# Side-chain changes in a minibinder against a peptidase M15C domain

The surface covered by the binder comprised one face of a helix, a short strand and neighbouring loops, with hydrophobic side chains bordered by charged ones. It belongs to the Peptidase M15C domain-containing protein of Candidatus Levybacteria bacterium RBG_16_35_11.

Target sequence: MRLGEKQELFAQLYAEHIIWLHTCGYEVRLGDVFAREGHREGSNHYIKLAGDINLFKNGEYITTTMGHRESGEKWESRHELCRWGGNWDKDDHPGEPGEDDGNHYSLLHNGRM

Starting binder, a helical protein of 63 residues: MTPKELAILLGKLLMVMAEAEEKGIYDEDLDRKMDEFVEKYNDGDVDEAAKIAKEILKEHFGS

Co-folded model of the target and the binder:
Amino acid sequence: MRLGEKQELFAQLYAEHIIWLHTCGYEVRLGDVFAREGHREGSNHYIKLAGDINLFKNGEYITTTMGHRESGEKWESRHELCRWGGNWDKDDHPGEPGEDDGNHYSLLHNGRM
Amino acid sequence: MTPKELAILLGKLLMVMAEAEEKGIYDEDLDRKMDEFVEKYNDGDVDEAAKIAKEILKEHFGS
């Protein structure tokens, strides 16, 4: 799949995911989805393959990776390229060191997530 | 307008940005308007966010 095709897929899946989250009763605020800076070098945020999602439930901001688990697992199910920052290696132990980026939703591209 | 309907517009806007990126086009006005859209979205200003989104889409797809 070419980069442009992945960018279009991400745009579609990210929007569909936001819609789904609203149906689940979350309040959603958009994080960085088309960032030019502010992330590590080579970040998928800079090529429109990653976006952050901030979740609220009952007016409370969800501050933990485990609080994002329902959202993250749904994202992972949408496409084989989908990656969620709470489970980079998909070992089913969200929130371990190195897997504590629960707001991060992305597509895998050239080994980057 | 509902937040769900606004998210549909978001998807269309992200497709516009993806298309520009693939063509190597850097449009600073589009980026600025997208930042405004996100700000209004996150403020809960659904009607103003929708207005911004429709303006962007009209400029991109207008004939």
């Amino acid at each position: 799949m070419r980069l442009g095709e992945k960018q279009e897929l991400f745009a579609q899946l990210y929007a569909e995911h936001i819609i789904w989250l609203h149906t689940c009763g979350y309040e959603v605020r958009l994080g960085d989805v088309f960032a030019r800076e502010g992330h590590r070098e080579g970040s998928n945020h800079y090529i429109k393959l990653a976006g952050d999602i901030n979740l609220f439930k009952n007016g409370e901001y969800i501050t933990t990776t485990m609080g994002h688990r329902e959202s993250g697992e749904k994202w992972e199910s949408r496409h084989e390229l989908c990656r969620w920052g709470g489970n980079w290696d998909k070992d089913d132990h969200p929130g371990e060191p190195g897997e504590d980026d629960g707001n991060h939703y992305s597509l895998l591209h050239n080994g980057r997530m | 307008m509902t937040p769900k309907e606004l998210a549909i517009l978001l998807g269309k806007l992200l497709m516009v940005m993806a298309e520009a990126e693939e063509k190597g086009i850097y449009d600073e006005d589009l980026d600025r308007k997208m930042d405004e859209f996100v700000e209004k979205y996150n403020d809960g200003d659904v009607d103003e966010a929708a207005k911004i989104a429709k303006e962007i889409l009209k400029e991109h797809f207008g004939s």

All structures and binding outcomes described here came from computation rather than experiment. Each design was made from, and compared with, the best one so far, termed the baseline. Target residues are labelled as such; all others belong to the binder.

## Asn42Asp

Asn42, in helix 2, lay against target Arg29 and Leu30 and hydrogen-bonded to the latter's backbone. Its replacement by aspartate was predicted to hurt binding and was discarded. These contacts persisted, leaving the result unexplained, although a carboxylate may be costlier to shield from water than an amide.

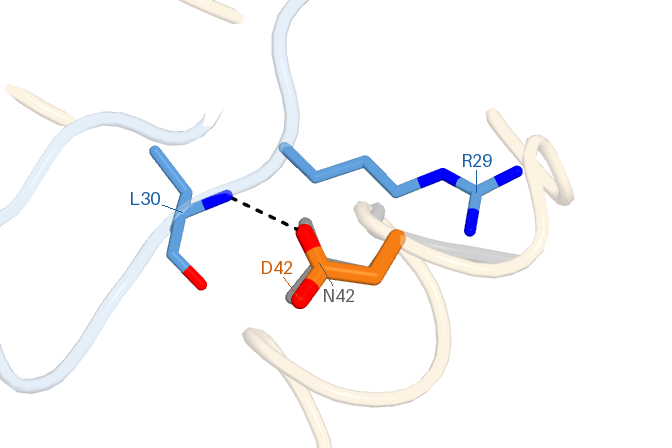
Asn42Asp beside target Arg29 and Leu30, with the old side chain gray, the new one orange and target residues blue. These views use one predicted model apiece and draw its polar contacts as dashes; the discussion ignores those that don't recur across predictions.

## Pro3Ile/Phe61Tyr

Pro3, in helix 1, touched target His22, while Phe61, in helix 3, had no persistent target contact. The sequence containing both changes bound more tightly in the prediction and became the baseline. Ile3 still met target His22, and Tyr61 stayed off the interface. Isoleucine may suit the imidazole ring better, but neither change was tested alone.

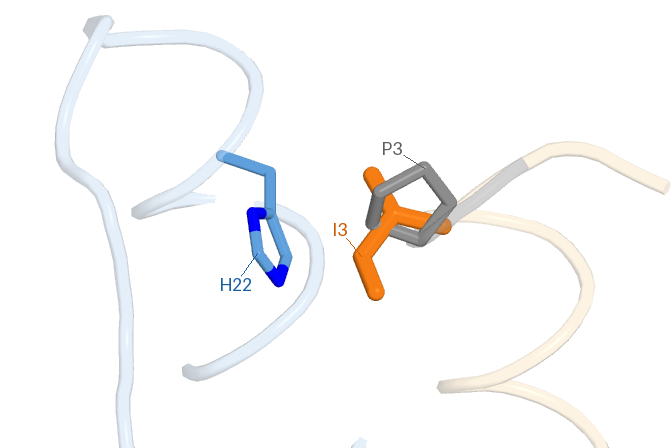
Pro3Ile beside target His22.

## Met17Ala

Met17, in helix 1, rested against target Phe34 and Lys48. With alanine there, the modelled association improved, and the change was carried forward. Ala17 kept both contacts, while Leu10 and Leu13 gained target Phe34 and Leu14 reached target Phe10. Removing bulk probably let the helix settle closer and engage its leucines.

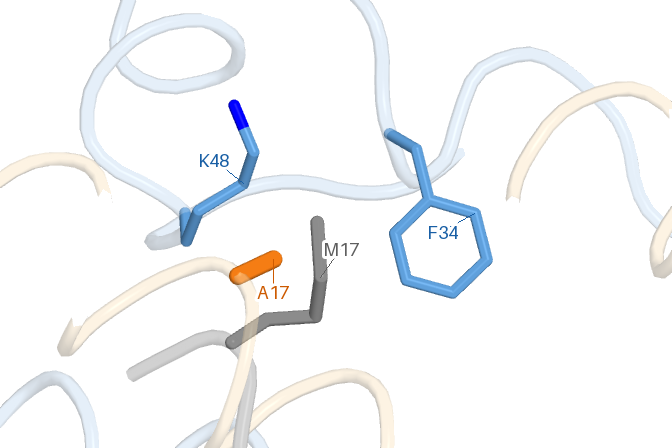
Met17Ala beside target Phe34 and Lys48.

## Met15Ile/Tyr41Trp/Glu55Gln

Met15 (helix 1) touched target Glu8 and Ala11, Tyr41 (helix 2) touched target Leu30, and Glu55 (helix 3) lay outside the interface. The combined effect on predicted binding was favorable, and all three changes entered the baseline.

Ile15 kept the same partners, and Gln55 acquired none. Trp41 spanned target Ile18 and Leu30 and hydrogen-bonded to the backbone of target Val28. Elsewhere, Asp31 gained a salt bridge to target Arg36, while Glu21 lost one to target Lys48. The indole, a broad ring with a hydrogen-bond donor, plausibly contributed, though its share was not isolated.

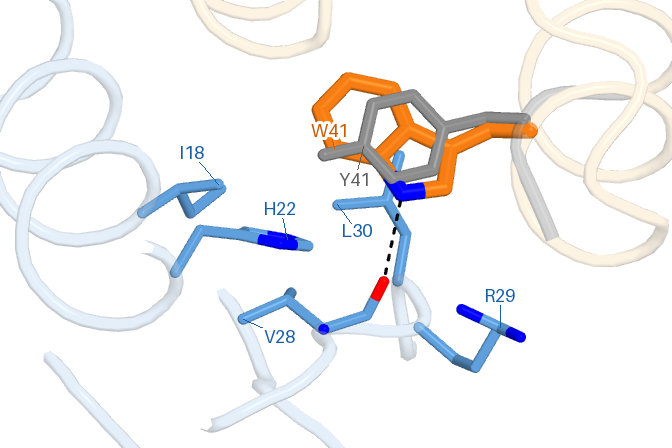
Tyr41Trp among target Ile18, His22, Val28, Arg29 and Leu30.

## Ala18His/Trp41Tyr

Ala18, in helix 1 against target Gln7 and Lys48, became histidine, and Trp41, spanning target Ile18 and Leu30, reverted to tyrosine. The predicted hold was far looser. His18 and Tyr41 hydrogen-bonded to target Gln7 and His22, respectively, but position 41 lost target Ile18 and Val28. The new bonds apparently could not offset losing the indole, crowding position 18, or both.

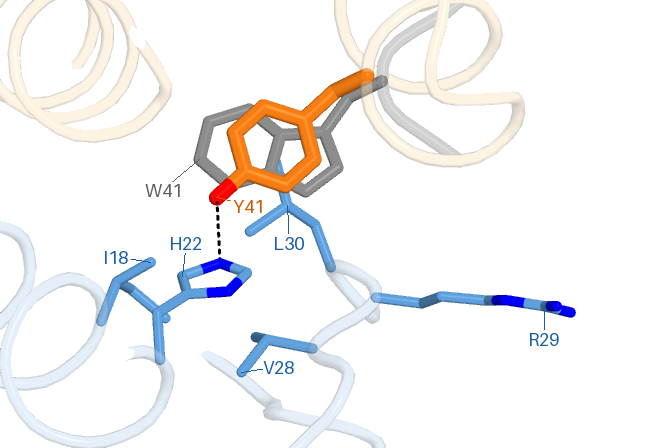
Trp41Tyr among target Ile18, His22, Val28, Arg29 and Leu30.

## Ala17Phe/Glu21Asp

In helix 1, Ala17 contacted target Phe34 and Lys48, and Glu21 contacted target Tyr46. Changing both greatly hurt computed binding. Phe17 kept alanine's partners and Asp21 formed a salt bridge with target Lys48, but the leucine contacts gained with Met17Ala disappeared. The ring may have propped the helix away from the surface.

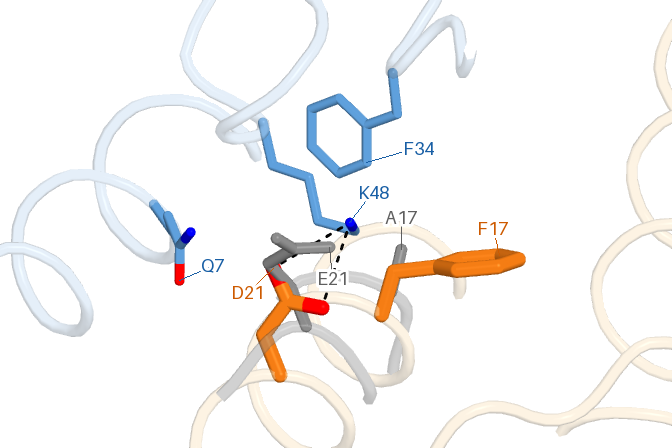
Ala17Phe/Glu21Asp with target Gln7, Phe34 and Lys48, the old binder laid onto the new pose.

## Lys4Leu

Lys4, early in helix 1, leaned on target Ile19. The leucine variant was predicted to bind about as tightly, and the baseline stood. Leu4 touched the same residue, suggesting that lysine's aliphatic stem already supplied what this contact required.

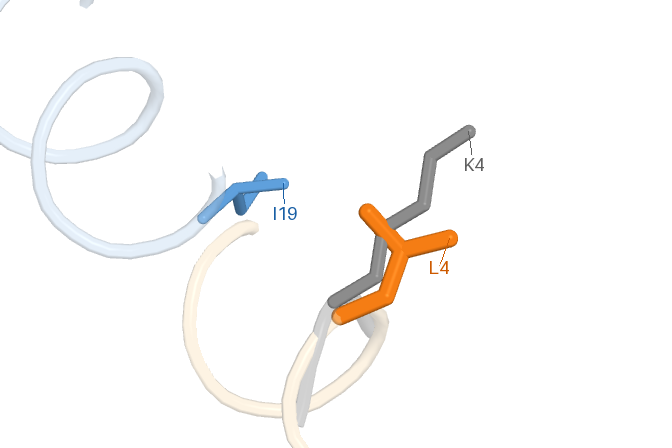
Lys4Leu beside target Ile19.

## Leu10Phe

Leu10, in helix 1, sat among target Tyr14, Leu30 and Phe34. With phenylalanine, the modelled association deteriorated. The ring additionally reached target Ile18 and Val33, but Leu14 lost its own contact with that valine. The larger residue probably competed with its neighbour for space that was already well filled.

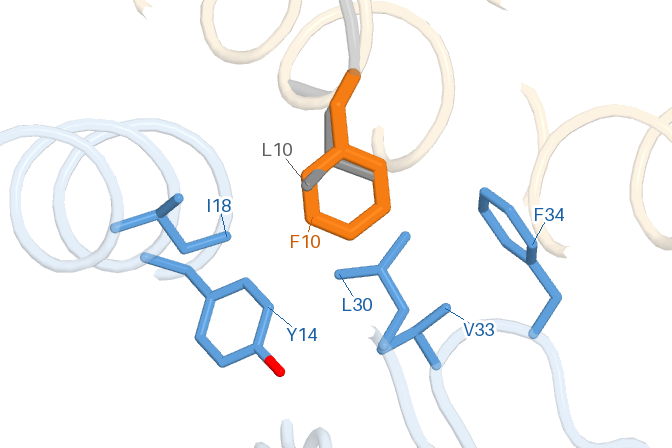
Leu10Phe among target Tyr14, Ile18, Leu30, Val33 and Phe34.

## Lys4Glu/Gly11Ala/Tyr26Lys

Lys4 touched target Ile19, Gly11 in helix 1 grazed target Ala11 and Ala15, and the loop residue Tyr26 lay against target Arg36. The computed effect of changing all three was roughly neutral, and none was retained. Glu4 kept its partner and the new alanine met target Ala11, whereas Lys26 made no lasting contact. Small gains and losses may have cancelled.

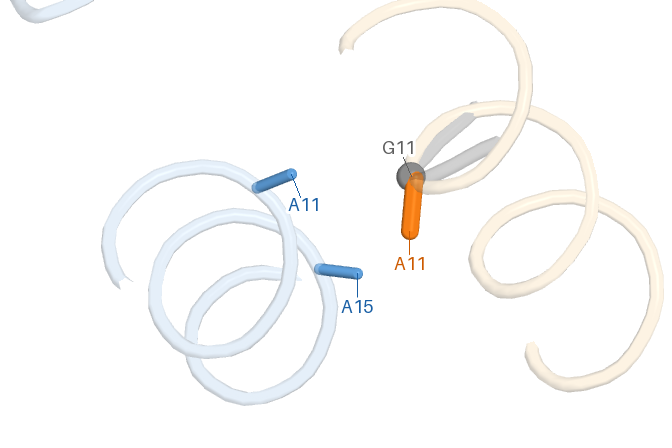
Gly11Ala opposite target Ala11 and Ala15.

## Lys4Met/Ala7Phe

Lys4 and Ala7, a helical turn apart, both touched target Ile19. Once they were replaced, the binder's predicted hold was much looser. Both kept that contact and Phe7 added target Ile18 and His22, but Ile3 lost the histidine. Since position 4 had tolerated other residues, crowding by Phe7 was the likelier cause.

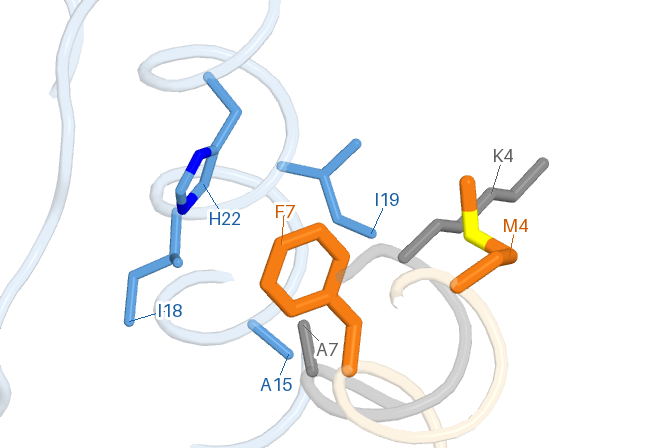
Lys4Met/Ala7Phe with target Ala15, Ile18, Ile19 and His22.

## Leu10Phe/Leu13Met/Asp31Val

Leu10 and Leu13 shared target Phe34, and Asp31, in helix 2, paired with target Arg36. Together, the changes severely hurt predicted binding. Phe10 again took target Val33 from Leu14, Met13 kept its partner, and Val31 only brushed the arginine. Losing the salt bridge plausibly compounded the cost of Phe10, although Met13 may also have contributed.

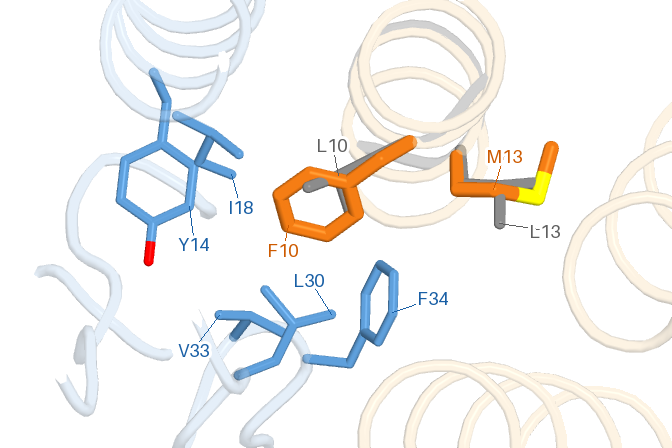
Leu10Phe/Leu13Met with target Tyr14, Ile18, Leu30, Val33 and Phe34.

## Val38Tyr/Asn42Met

In helix 2, Val38 fitted against target Leu30 and Phe34, while Asn42 touched target Arg29 and bonded to the backbone of target Leu30. The altered sequence was predicted to bind far more loosely. Tyr38 exchanged target Phe34 for target Gly31 and Asp32, and Met42 lost the hydrogen bond and most of its contact. Either an oversized ring or the missing amide could account for this.

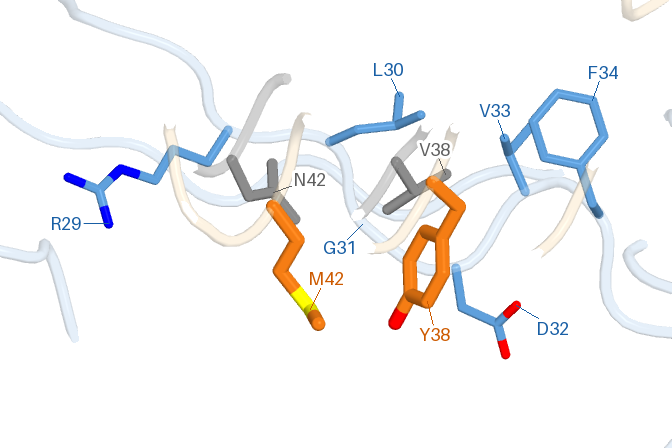
Val38Tyr/Asn42Met along target Arg29 through Phe34.

## Lys4Glu/Gly11Ala/Asp43Glu

Lys4 contacted target Ile19, Gly11 scarcely reached target Ala11 and Ala15, and Asp43, in helix 2, had no stable target partner. With these changes, the modelled association seemed to hold, and the baseline was kept. Glu4 stayed on target Ile19, Glu43 remained unengaged, and the added methyl group again met target Ala11, apparently fitting without net benefit.

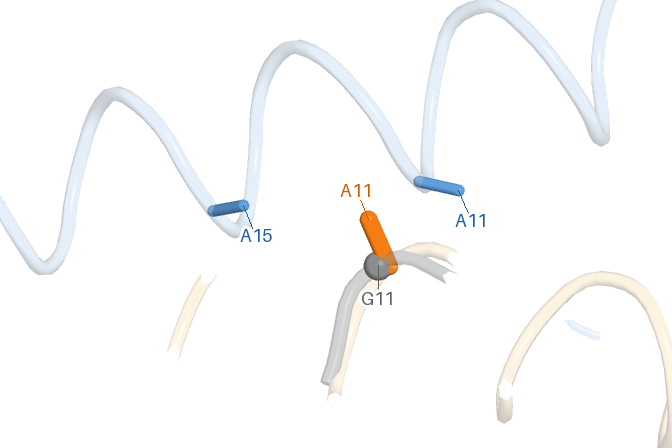
Gly11Ala with target Ala11 and Ala15.

## Lys4Leu/Ala17Leu

Lys4 lay on target Ile19, and Ala17 on target Phe34 and Lys48. The effect of two leucines on predicted binding was strongly detrimental. Both kept those partners, but Leu10 and Leu13 lost target Phe34, and Leu14 lost target Phe10. Because Lys4Leu alone had been about neutral, the comparison implicated bulk at position 17.

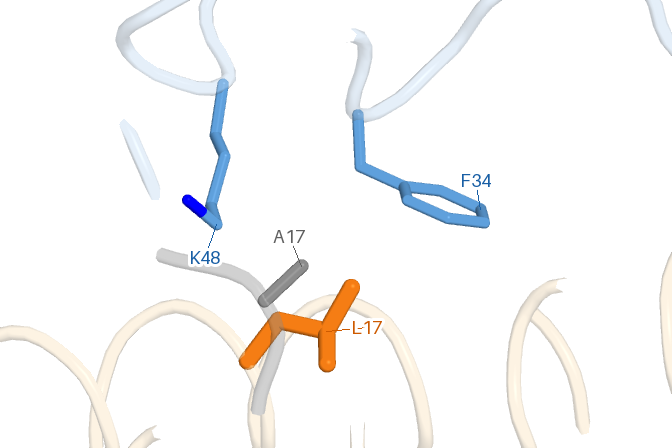
Ala17Leu beside target Phe34 and Lys48.

## Leu13Ile/Trp41Tyr

This design changed Leu13, which touched target Phe34, and Trp41, which engaged target Ile18, Val28 and Leu30. The computed hold was looser. Ile13 preserved its contact, but Tyr41 retained only target Leu30. This again suggested a preference for the indole, although a cost from β-branched isoleucine in the helix could not be excluded.

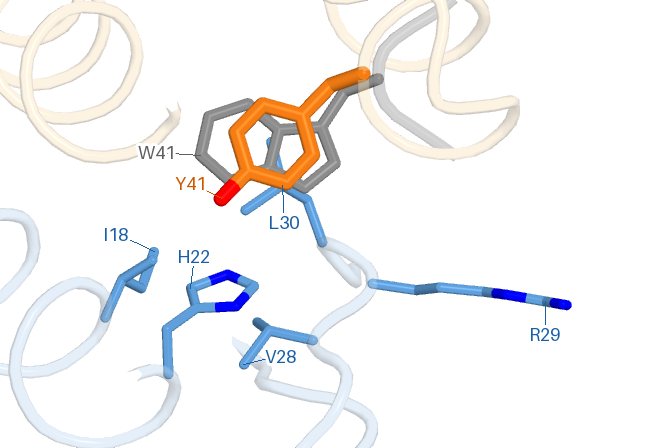
Trp41Tyr with target Ile18, His22, Val28, Arg29 and Leu30.

## Val38Trp/Trp41Leu

Val38 and Trp41 both covered target Leu30, with Trp41 also bonding to the backbone of target Val28. Replacing them badly hurt predicted binding. The complex could not be modelled reliably, so no new contacts could be assigned. Crowding at position 38 and leucine's lack of a side-chain donor were both possible causes.

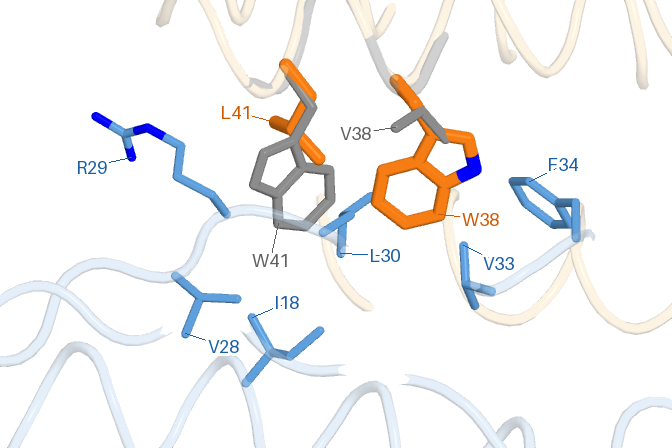
Val38Trp/Trp41Leu laid onto the earlier design's pose, with target Ile18, Val28, Arg29, Leu30, Val33 and Phe34.

## Ile3Phe/Val38Phe

Ile3 touched target His22, and Val38 bridged target Leu30 and Phe34. The sequence with both phenylalanines bound far more loosely in the model. Phe3 added target Ile18, but Phe38, Leu10 and Leu13 all lacked contact with target Phe34. An aromatic residue at position 38 probably disrupted this cluster, though none was tested alone.

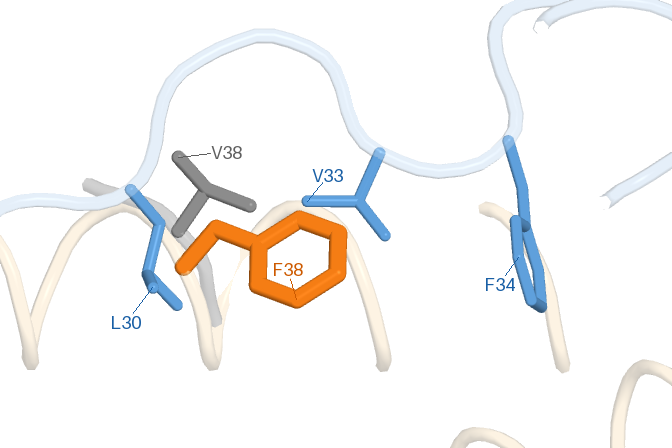
Val38Phe beside target Leu30, Val33 and Phe34.

## Ile3Val/Ala17Arg

Ile3 rested on target His22, and Ala17 on target Phe34 and Lys48. With valine and arginine, the predicted association deteriorated sharply. Val3 kept its contact. Arg17 hydrogen-bonded to the backbone of target Phe34 but lay near target Arg36 and Lys48, so charge repulsion likely added to the cost of its size.

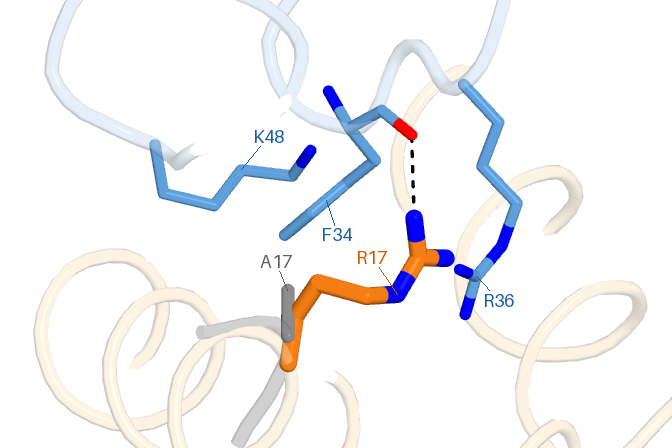
Ala17Arg among target Phe34, Arg36 and Lys48.

## The final design and the target's preferences

The best design carried Pro3Ile/Met15Ile/Met17Ala/Tyr41Trp/Glu55Gln/Phe61Tyr. It was predicted to bind far better than the starting binder, and its interface was modelled with confidence.

Final sequence: MTIKELAILLGKLLIVAAEAEEKGIYDEDLDRKMDEFVEKWNDGDVDEAAKIAKQILKEHYGS

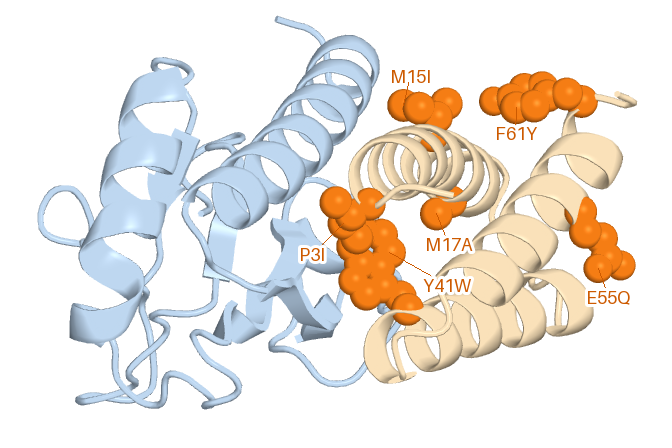
The final complex, with the target pale blue, the binder pale orange and side chains that differ from the start as orange spheres.

The predictions favored a closely fitted hydrophobic core around target Tyr14, Leu30 and Phe34, supplied by Leu10, Leu13, Leu14, Met34, Phe37 and Val38. The clearest preference was for a small residue at position 17, where alanine outperformed methionine and every design carrying leucine, phenylalanine or arginine fared far worse. Tryptophan appeared best at position 41, where it reached both the target's helix and the backbone of its strand. At the polar margin, the models favored a neutral amide at position 42 and, less certainly, an acid at position 31 facing target Arg36. Position 4 tolerated varied side chains, and position 11 accepted glycine or alanine.

The predictions argued against phenylalanine at position 10 and, from combined changes only, against aromatic residues at positions 7 and 38 and positive charge at position 17. On this surface, a larger side chain that gained contacts of its own often cost its neighbours theirs.